# Side-chain changes in a minibinder against Cmr5

The target is Cmr5, a CRISPR type III-B/RAMP module-associated protein from Caloramator.

Target sequence: MDKKKLLKEAESMVSFVKRNQYSNFFDHILNLIEIAENSSEDETERKQKFLKLLSLLKDDKNISILGGGKQVKQGLKDFIENHIMVRKYSDYQIANPRLQNLSLTELKYVFGWARRLAGK

Starting binder: DEFDEEDEDLEERLRVLREMLRMVLEILDNDDEEDQPKALKALFRVYRVIKEIERELEESEEQ

Every structure here is computed, and every outcome comes from comparing modelled interfaces rather than from measurement.

## Around target N38 and S39, and the outlying positions

The first variant makes the change I50Q on binder helix 2, where the isoleucine only grazes target N38. Predicted binding is weaker. The glutamine hydrogen-bonds to N38, but binder R18 loses its own bond to that residue, and some packing against target L53 and I65 goes too. The new bond may simply displace an existing one. The starting sequence remains the working design.

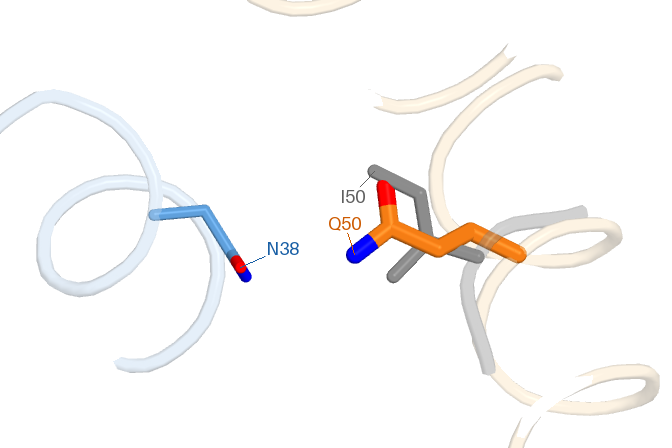
Binder change I50Q beside target N38, with the old side chain in gray, the new one in orange and the target in blue. Each close-up shows one of several predicted models, with close polar atoms joined by dashes; a bond that most other predictions lack is treated as absent in the text.

Next, R18Q and K41R are made together. On binder helix 1, R18 hydrogen-bonds to target N38, while K41 on helix 2 rests against target I65. The pair weakens predicted binding and is dropped. R41 still reaches I65, but Q18 hardly meets N38, and the salt bridge from binder D29 to target K52 disappears. The lost polar contacts are a plausible cause, though neither change is tested alone.

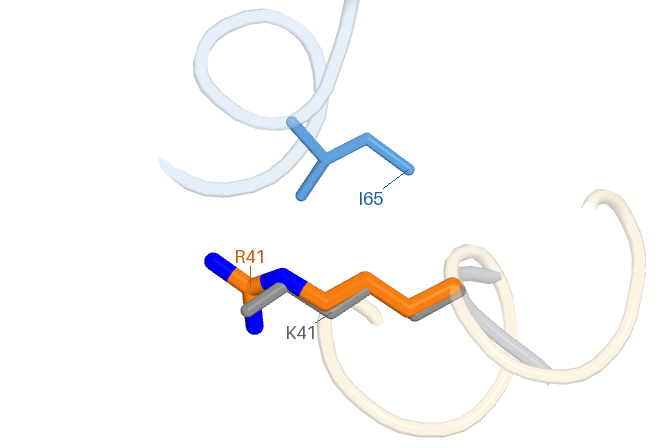
Binder change K41R next to target I65.

L21M replaces a helix 1 leucine that lies against target I35 and N38. This variant is predicted to bind more weakly, so the leucine stays. Methionine keeps I35 but gives up N38, and neighbouring binder R22 comes away from target S39. The longer, more flexible side chain may sit a little differently in this space.

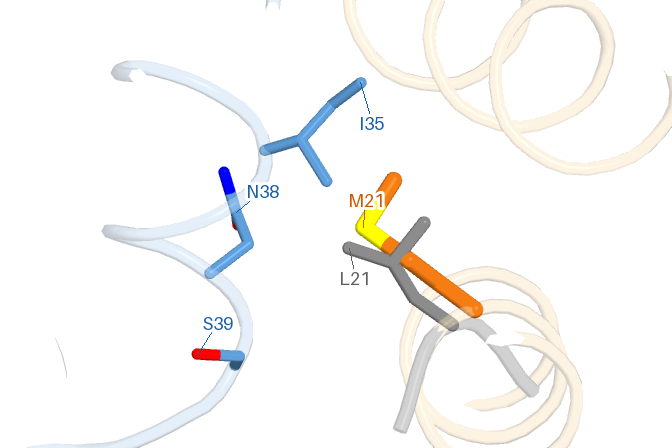
Binder change L21M with target I35, N38 and S39.

D9P and V16E alter two helix 1 residues that have no lasting contact with the target. Predicted binding is essentially unchanged, and neither is kept. The new residues also stay clear of the target, which probably explains the tolerance. Proline generally disrupts helices, however, and an unchanged interface says little about the binder's stability.

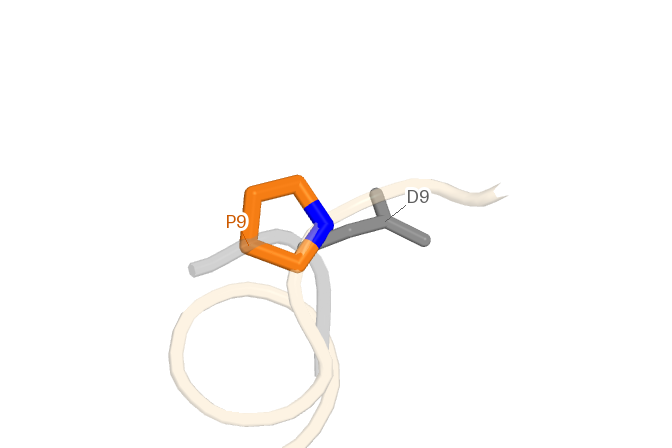
Binder change D9P, with no target residue near enough to draw.

R22Y puts an aromatic ring on helix 1 where the arginine leans on target S39. The result is much weaker predicted binding, and R22 is retained. The tyrosine only brushes S39, binder R18 loses its hydrogen bond to target N38, and binder L21 leaves target I35 and N38. A rigid ring seems to unsettle a stretch of interface that accommodates the flexible arginine.

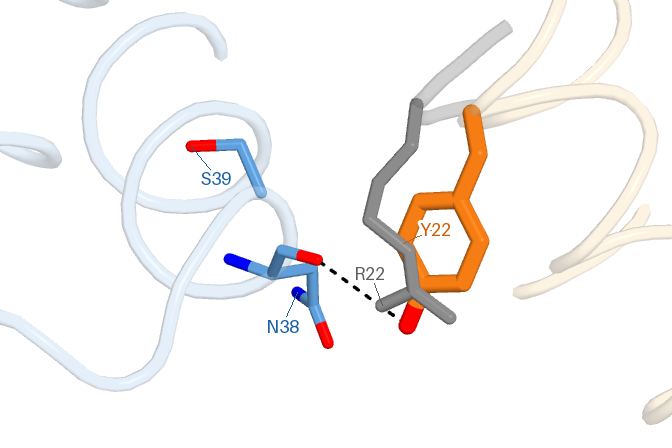
Binder change R22Y near target N38 and S39.

## The hydrophobic patch around target I35

L40K and L43I both fall on binder helix 2. L40 sits against target L56, N62 and I65, and L43 against target I35 and L53. Predicted binding is far weaker, and both leucines stay. The binder can no longer be placed reliably on the target, so there are no new contacts to interpret. A lysine charge among nonpolar side chains is the likelier culprit, but the isoleucine could contribute.

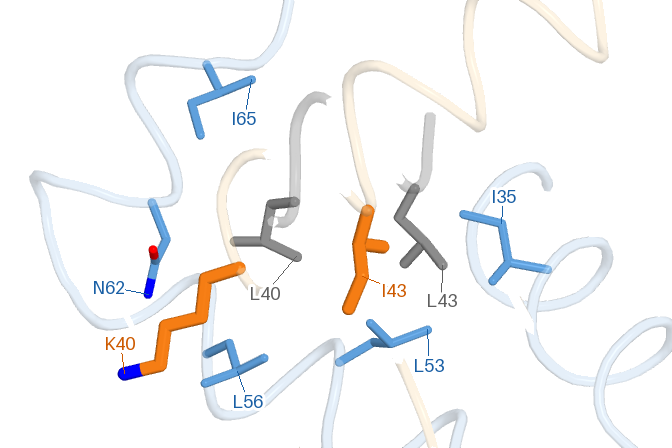
Binder changes L40K and L43I with target I35, L53, L56, N62 and I65.

The next variant combines R18W with F44L. Binder R18 hydrogen-bonds to target N38, and F44 on helix 2 spreads across target L32, I35, I65 and L66. Predicted binding is stronger, and both changes enter the working design.

W18 now lies against target N38, binder R22 hydrogen-bonds to the backbone of that residue, and binder L25 gains target I35 and S39. The smaller L44 keeps only target I65, and a few packing contacts elsewhere lapse. Better seating of helix 1 may outweigh those losses, although this variant alone cannot divide the credit.

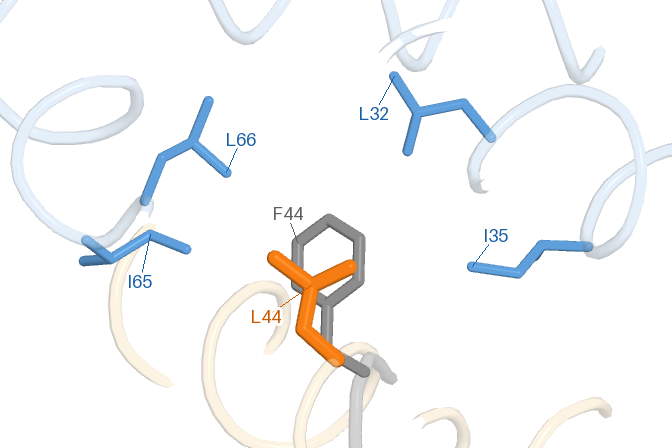
Binder change F44L with target L32, I35, I65 and L66.

L21N makes a polar residue of the binder leucine, which now rests on target I35 alone. Predicted binding holds about level, and the working design keeps L21. The asparagine scarcely reaches I35, but binder W18 picks up that contact and may compensate. Methionine was tried before W18 was present, which could explain why that milder-looking change cost more.

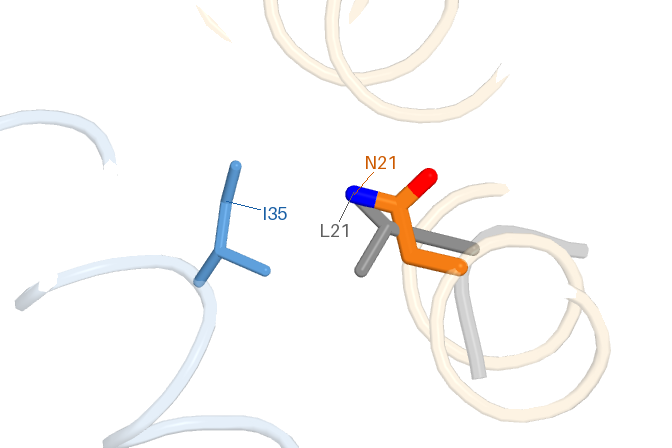
Binder change L21N beside target I35.

L43G removes a helix 2 side chain that touches target I35. Binding is predicted to be much weaker, and the change is discarded. Glycine makes no consistent target contact, while the other contacts persist. The large cost probably reflects both a gap in the packing and glycine's low preference for helices.

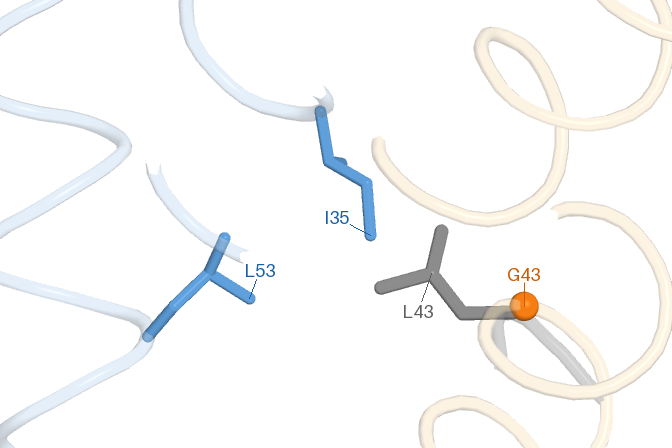
Binder change L43G with target I35 and L53.

On helix 1, L25E introduces a charge where the leucine nestles among target I35, S39, K49 and L53. Predicted binding weakens sharply, so L25 stays. The glutamate only skims I35 and S39 and forms no salt bridge with K49. This site appears to need nonpolar bulk despite the nearby lysine, since taking water away from an unpaired carboxylate is costly.

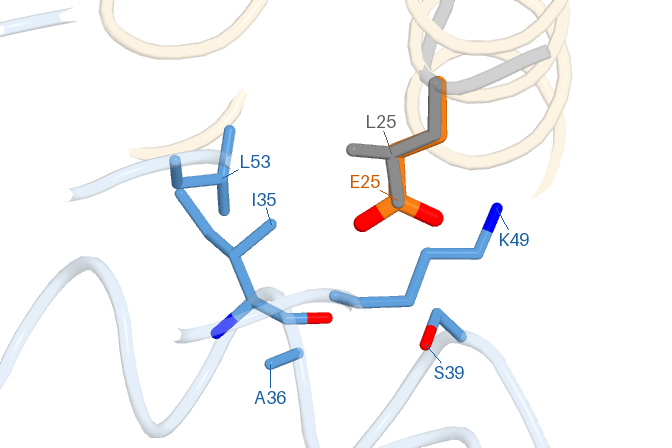
Binder change L25E among target I35, A36, S39, K49 and L53.

## The polar edges and the binder's loop

D29N neutralizes the helix 1 aspartate that forms salt bridges with target K49 and K52. There is little difference in predicted binding, and D29 is kept. The asparagine makes a backbone hydrogen bond with K52, and binder E26 takes over the bridge to K49, although binder L25 loses target I35 and S39. A spare acidic residue nearby may be what makes this charge dispensable.

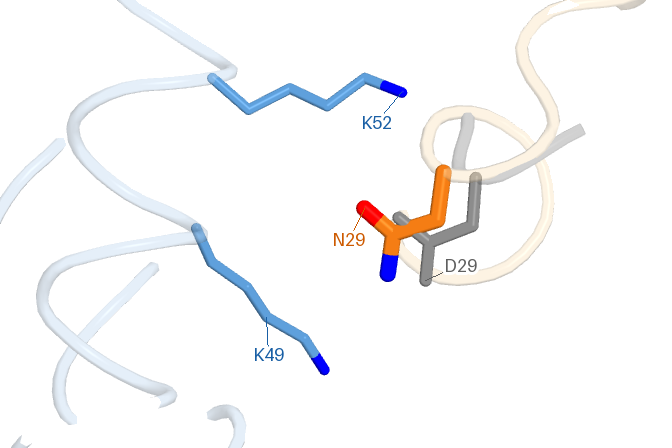
Binder change D29N facing target K49 and K52.

W18T comes paired with K41L. Binder W18 lies against target N38, while K41 has only glancing contact with target I65. Together they give far weaker predicted binding, and neither carries forward. L41 does settle onto I65, but T18 loses touch with the target, and binder Y47 loses a hydrogen bond to target N31. Removing the broad indole ring is the more likely cause.

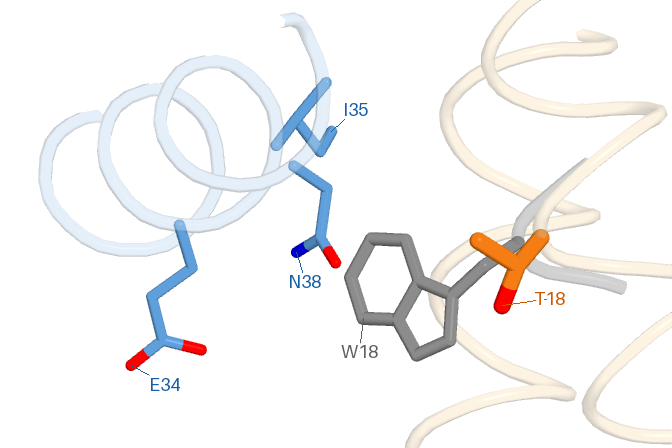
Binder change W18T with target E34, I35 and N38.

Another variant joins W18N to E54A, replacing the tryptophan on target N38 and a helix 2 glutamate that sits near the like charge of target E34. Predicted binding is again much weaker, leaving the working design as it is. Neither new residue holds a target contact. Binder L21 slips off target I35, binder L25 off target L53, and binder Y47 loses its bond to target N31. Any relief of charge repulsion is evidently too little. Both variants that remove W18 fare badly, which points to the tryptophan, though each carries a second change.

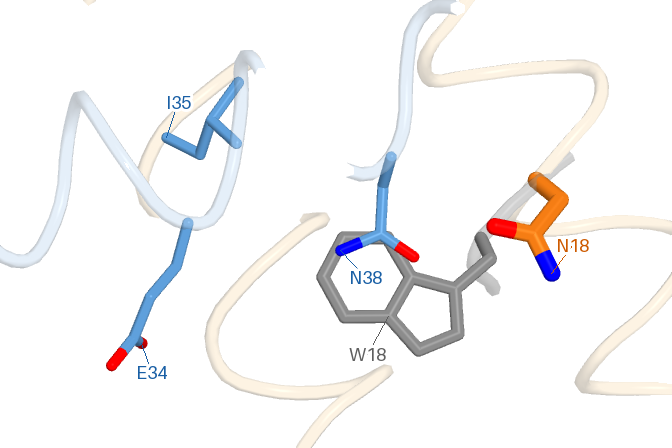
Binder change W18N with target E34, I35 and N38.

D31A lies in the loop between the binder's helices, where the aspartate has no regular target partner. The variant shows stronger predicted binding and becomes the working design. The alanine has no partner either, and binder L25, L28 and Q36 lose contacts with target K49, K52 and L56, respectively. The contacts do not explain this gain. An effect on loop shape or overall charge is possible, but speculative.

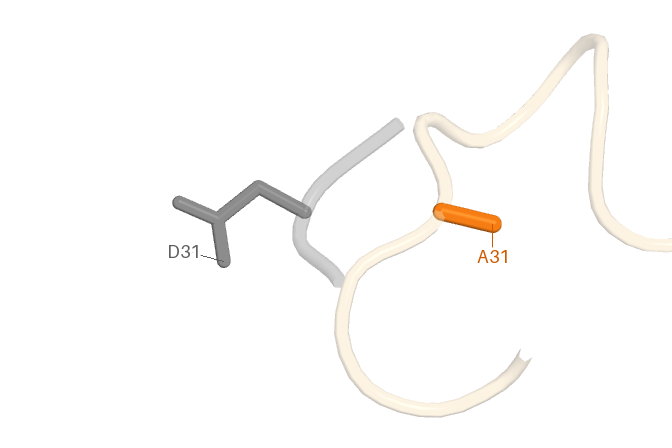
Binder change D31A, with the old binder overlaid on the new pose and no target residue close enough to draw.

## Along binder helix 2

P37G and Y47F are tried together. Binder P37 rests on target K61, while Y47 lies across target N31, E34 and I35 and hydrogen-bonds to N31 and E34. Predicted binding comes out weaker, and both changes are set aside. Phenylalanine preserves the ring's packing but lacks the hydroxyl for those bonds, and G37 leaves K61 and merely brushes target N62 and I65. Either the missing bonds or a looser start to the helix could be responsible.

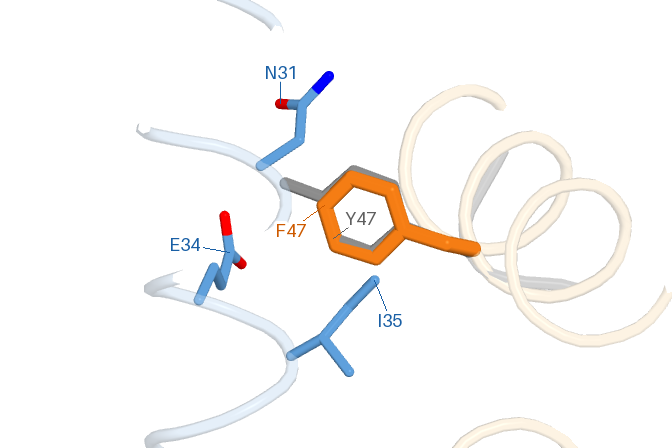
Binder change Y47F against target N31, E34 and I35.

L43V shortens the binder leucine that meets target I35. Predicted binding stays about the same, and L43 remains. Valine still reaches I35. Taken with the glycine result, this suggests that the position needs a nonpolar side chain but allows some latitude in size.

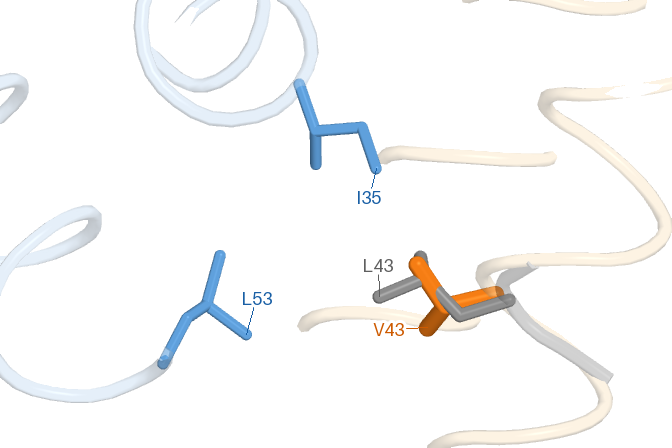
Binder change L43V with target I35 and L53.

L44F restores the original phenylalanine where the binder's leucine touches target I65. The change makes no clear difference to predicted binding, so the working design keeps L44. The ring again spans target L32, I35, I65 and L66, and binder L40 regains target L56, so extra contacts need not bring a predicted benefit. This also suggests that R18W drove the earlier paired gain, although the comparison now includes D31A.

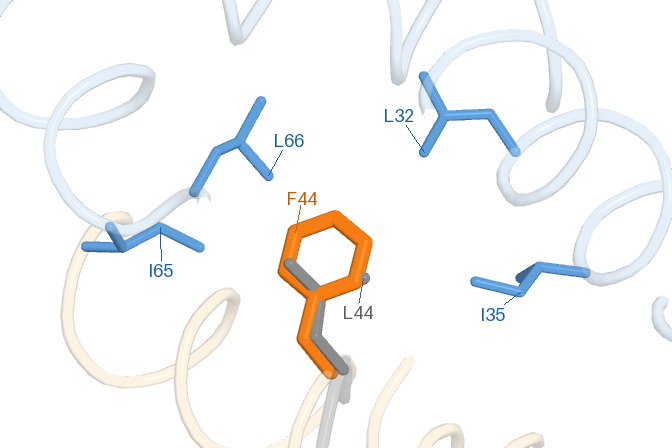
Binder change L44F with target L32, I35, I65 and L66.

## The whole interface

The best design overall carries R18W, F44L and D31A. Its predicted binding is much stronger than that of the starting binder, and its interface is modelled with confidence.

Final binder: DEFDEEDEDLEERLRVLWEMLRMVLEILDNADEEDQPKALKALLRVYRVIKEIERELEESEEQ

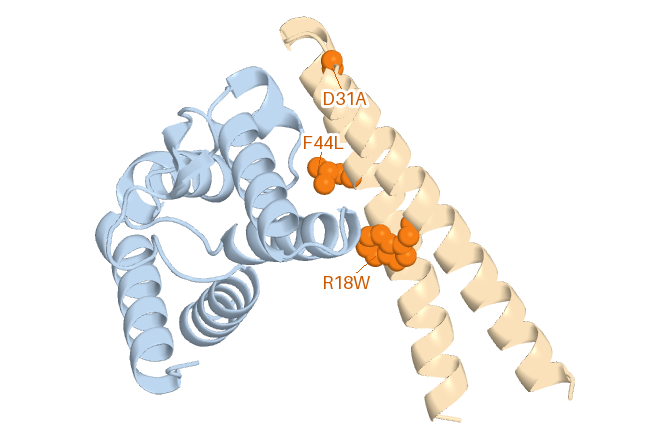
The final complex, with the target in pale blue, the binder in pale orange and side chains that differ from the start as orange spheres.

The predictions favor a nonpolar centre built around target I35, which binder L21, L25, L43 and Y47 all touch. Position 25 suits leucine, and position 43 accepts leucine or valine. Binder L28, L40 and L44 extend the surface toward target L56, N62 and I65, with leucine and phenylalanine about equal at 44.

Around target N38, the favored binder residues are a tryptophan at 18 and an arginine at 22 that reaches the target backbone. With W18 present, position 21 tolerates asparagine. Binder Y47 hydrogen-bonds to target N31 and E34 and looks worth keeping, though it is changed only alongside P37. Binder K51 forms a salt bridge with target E34 but is never varied. Binder position 29 takes aspartate or asparagine, and alanine is preferred to aspartate at loop position 31.

The predictions argue against glutamate at binder position 25, glycine at 43 and tyrosine at 22, and less strongly against methionine at 21 and glutamine at 50. On the evidence of paired changes, they also disfavor lysine at 40 and smaller polar residues at 18.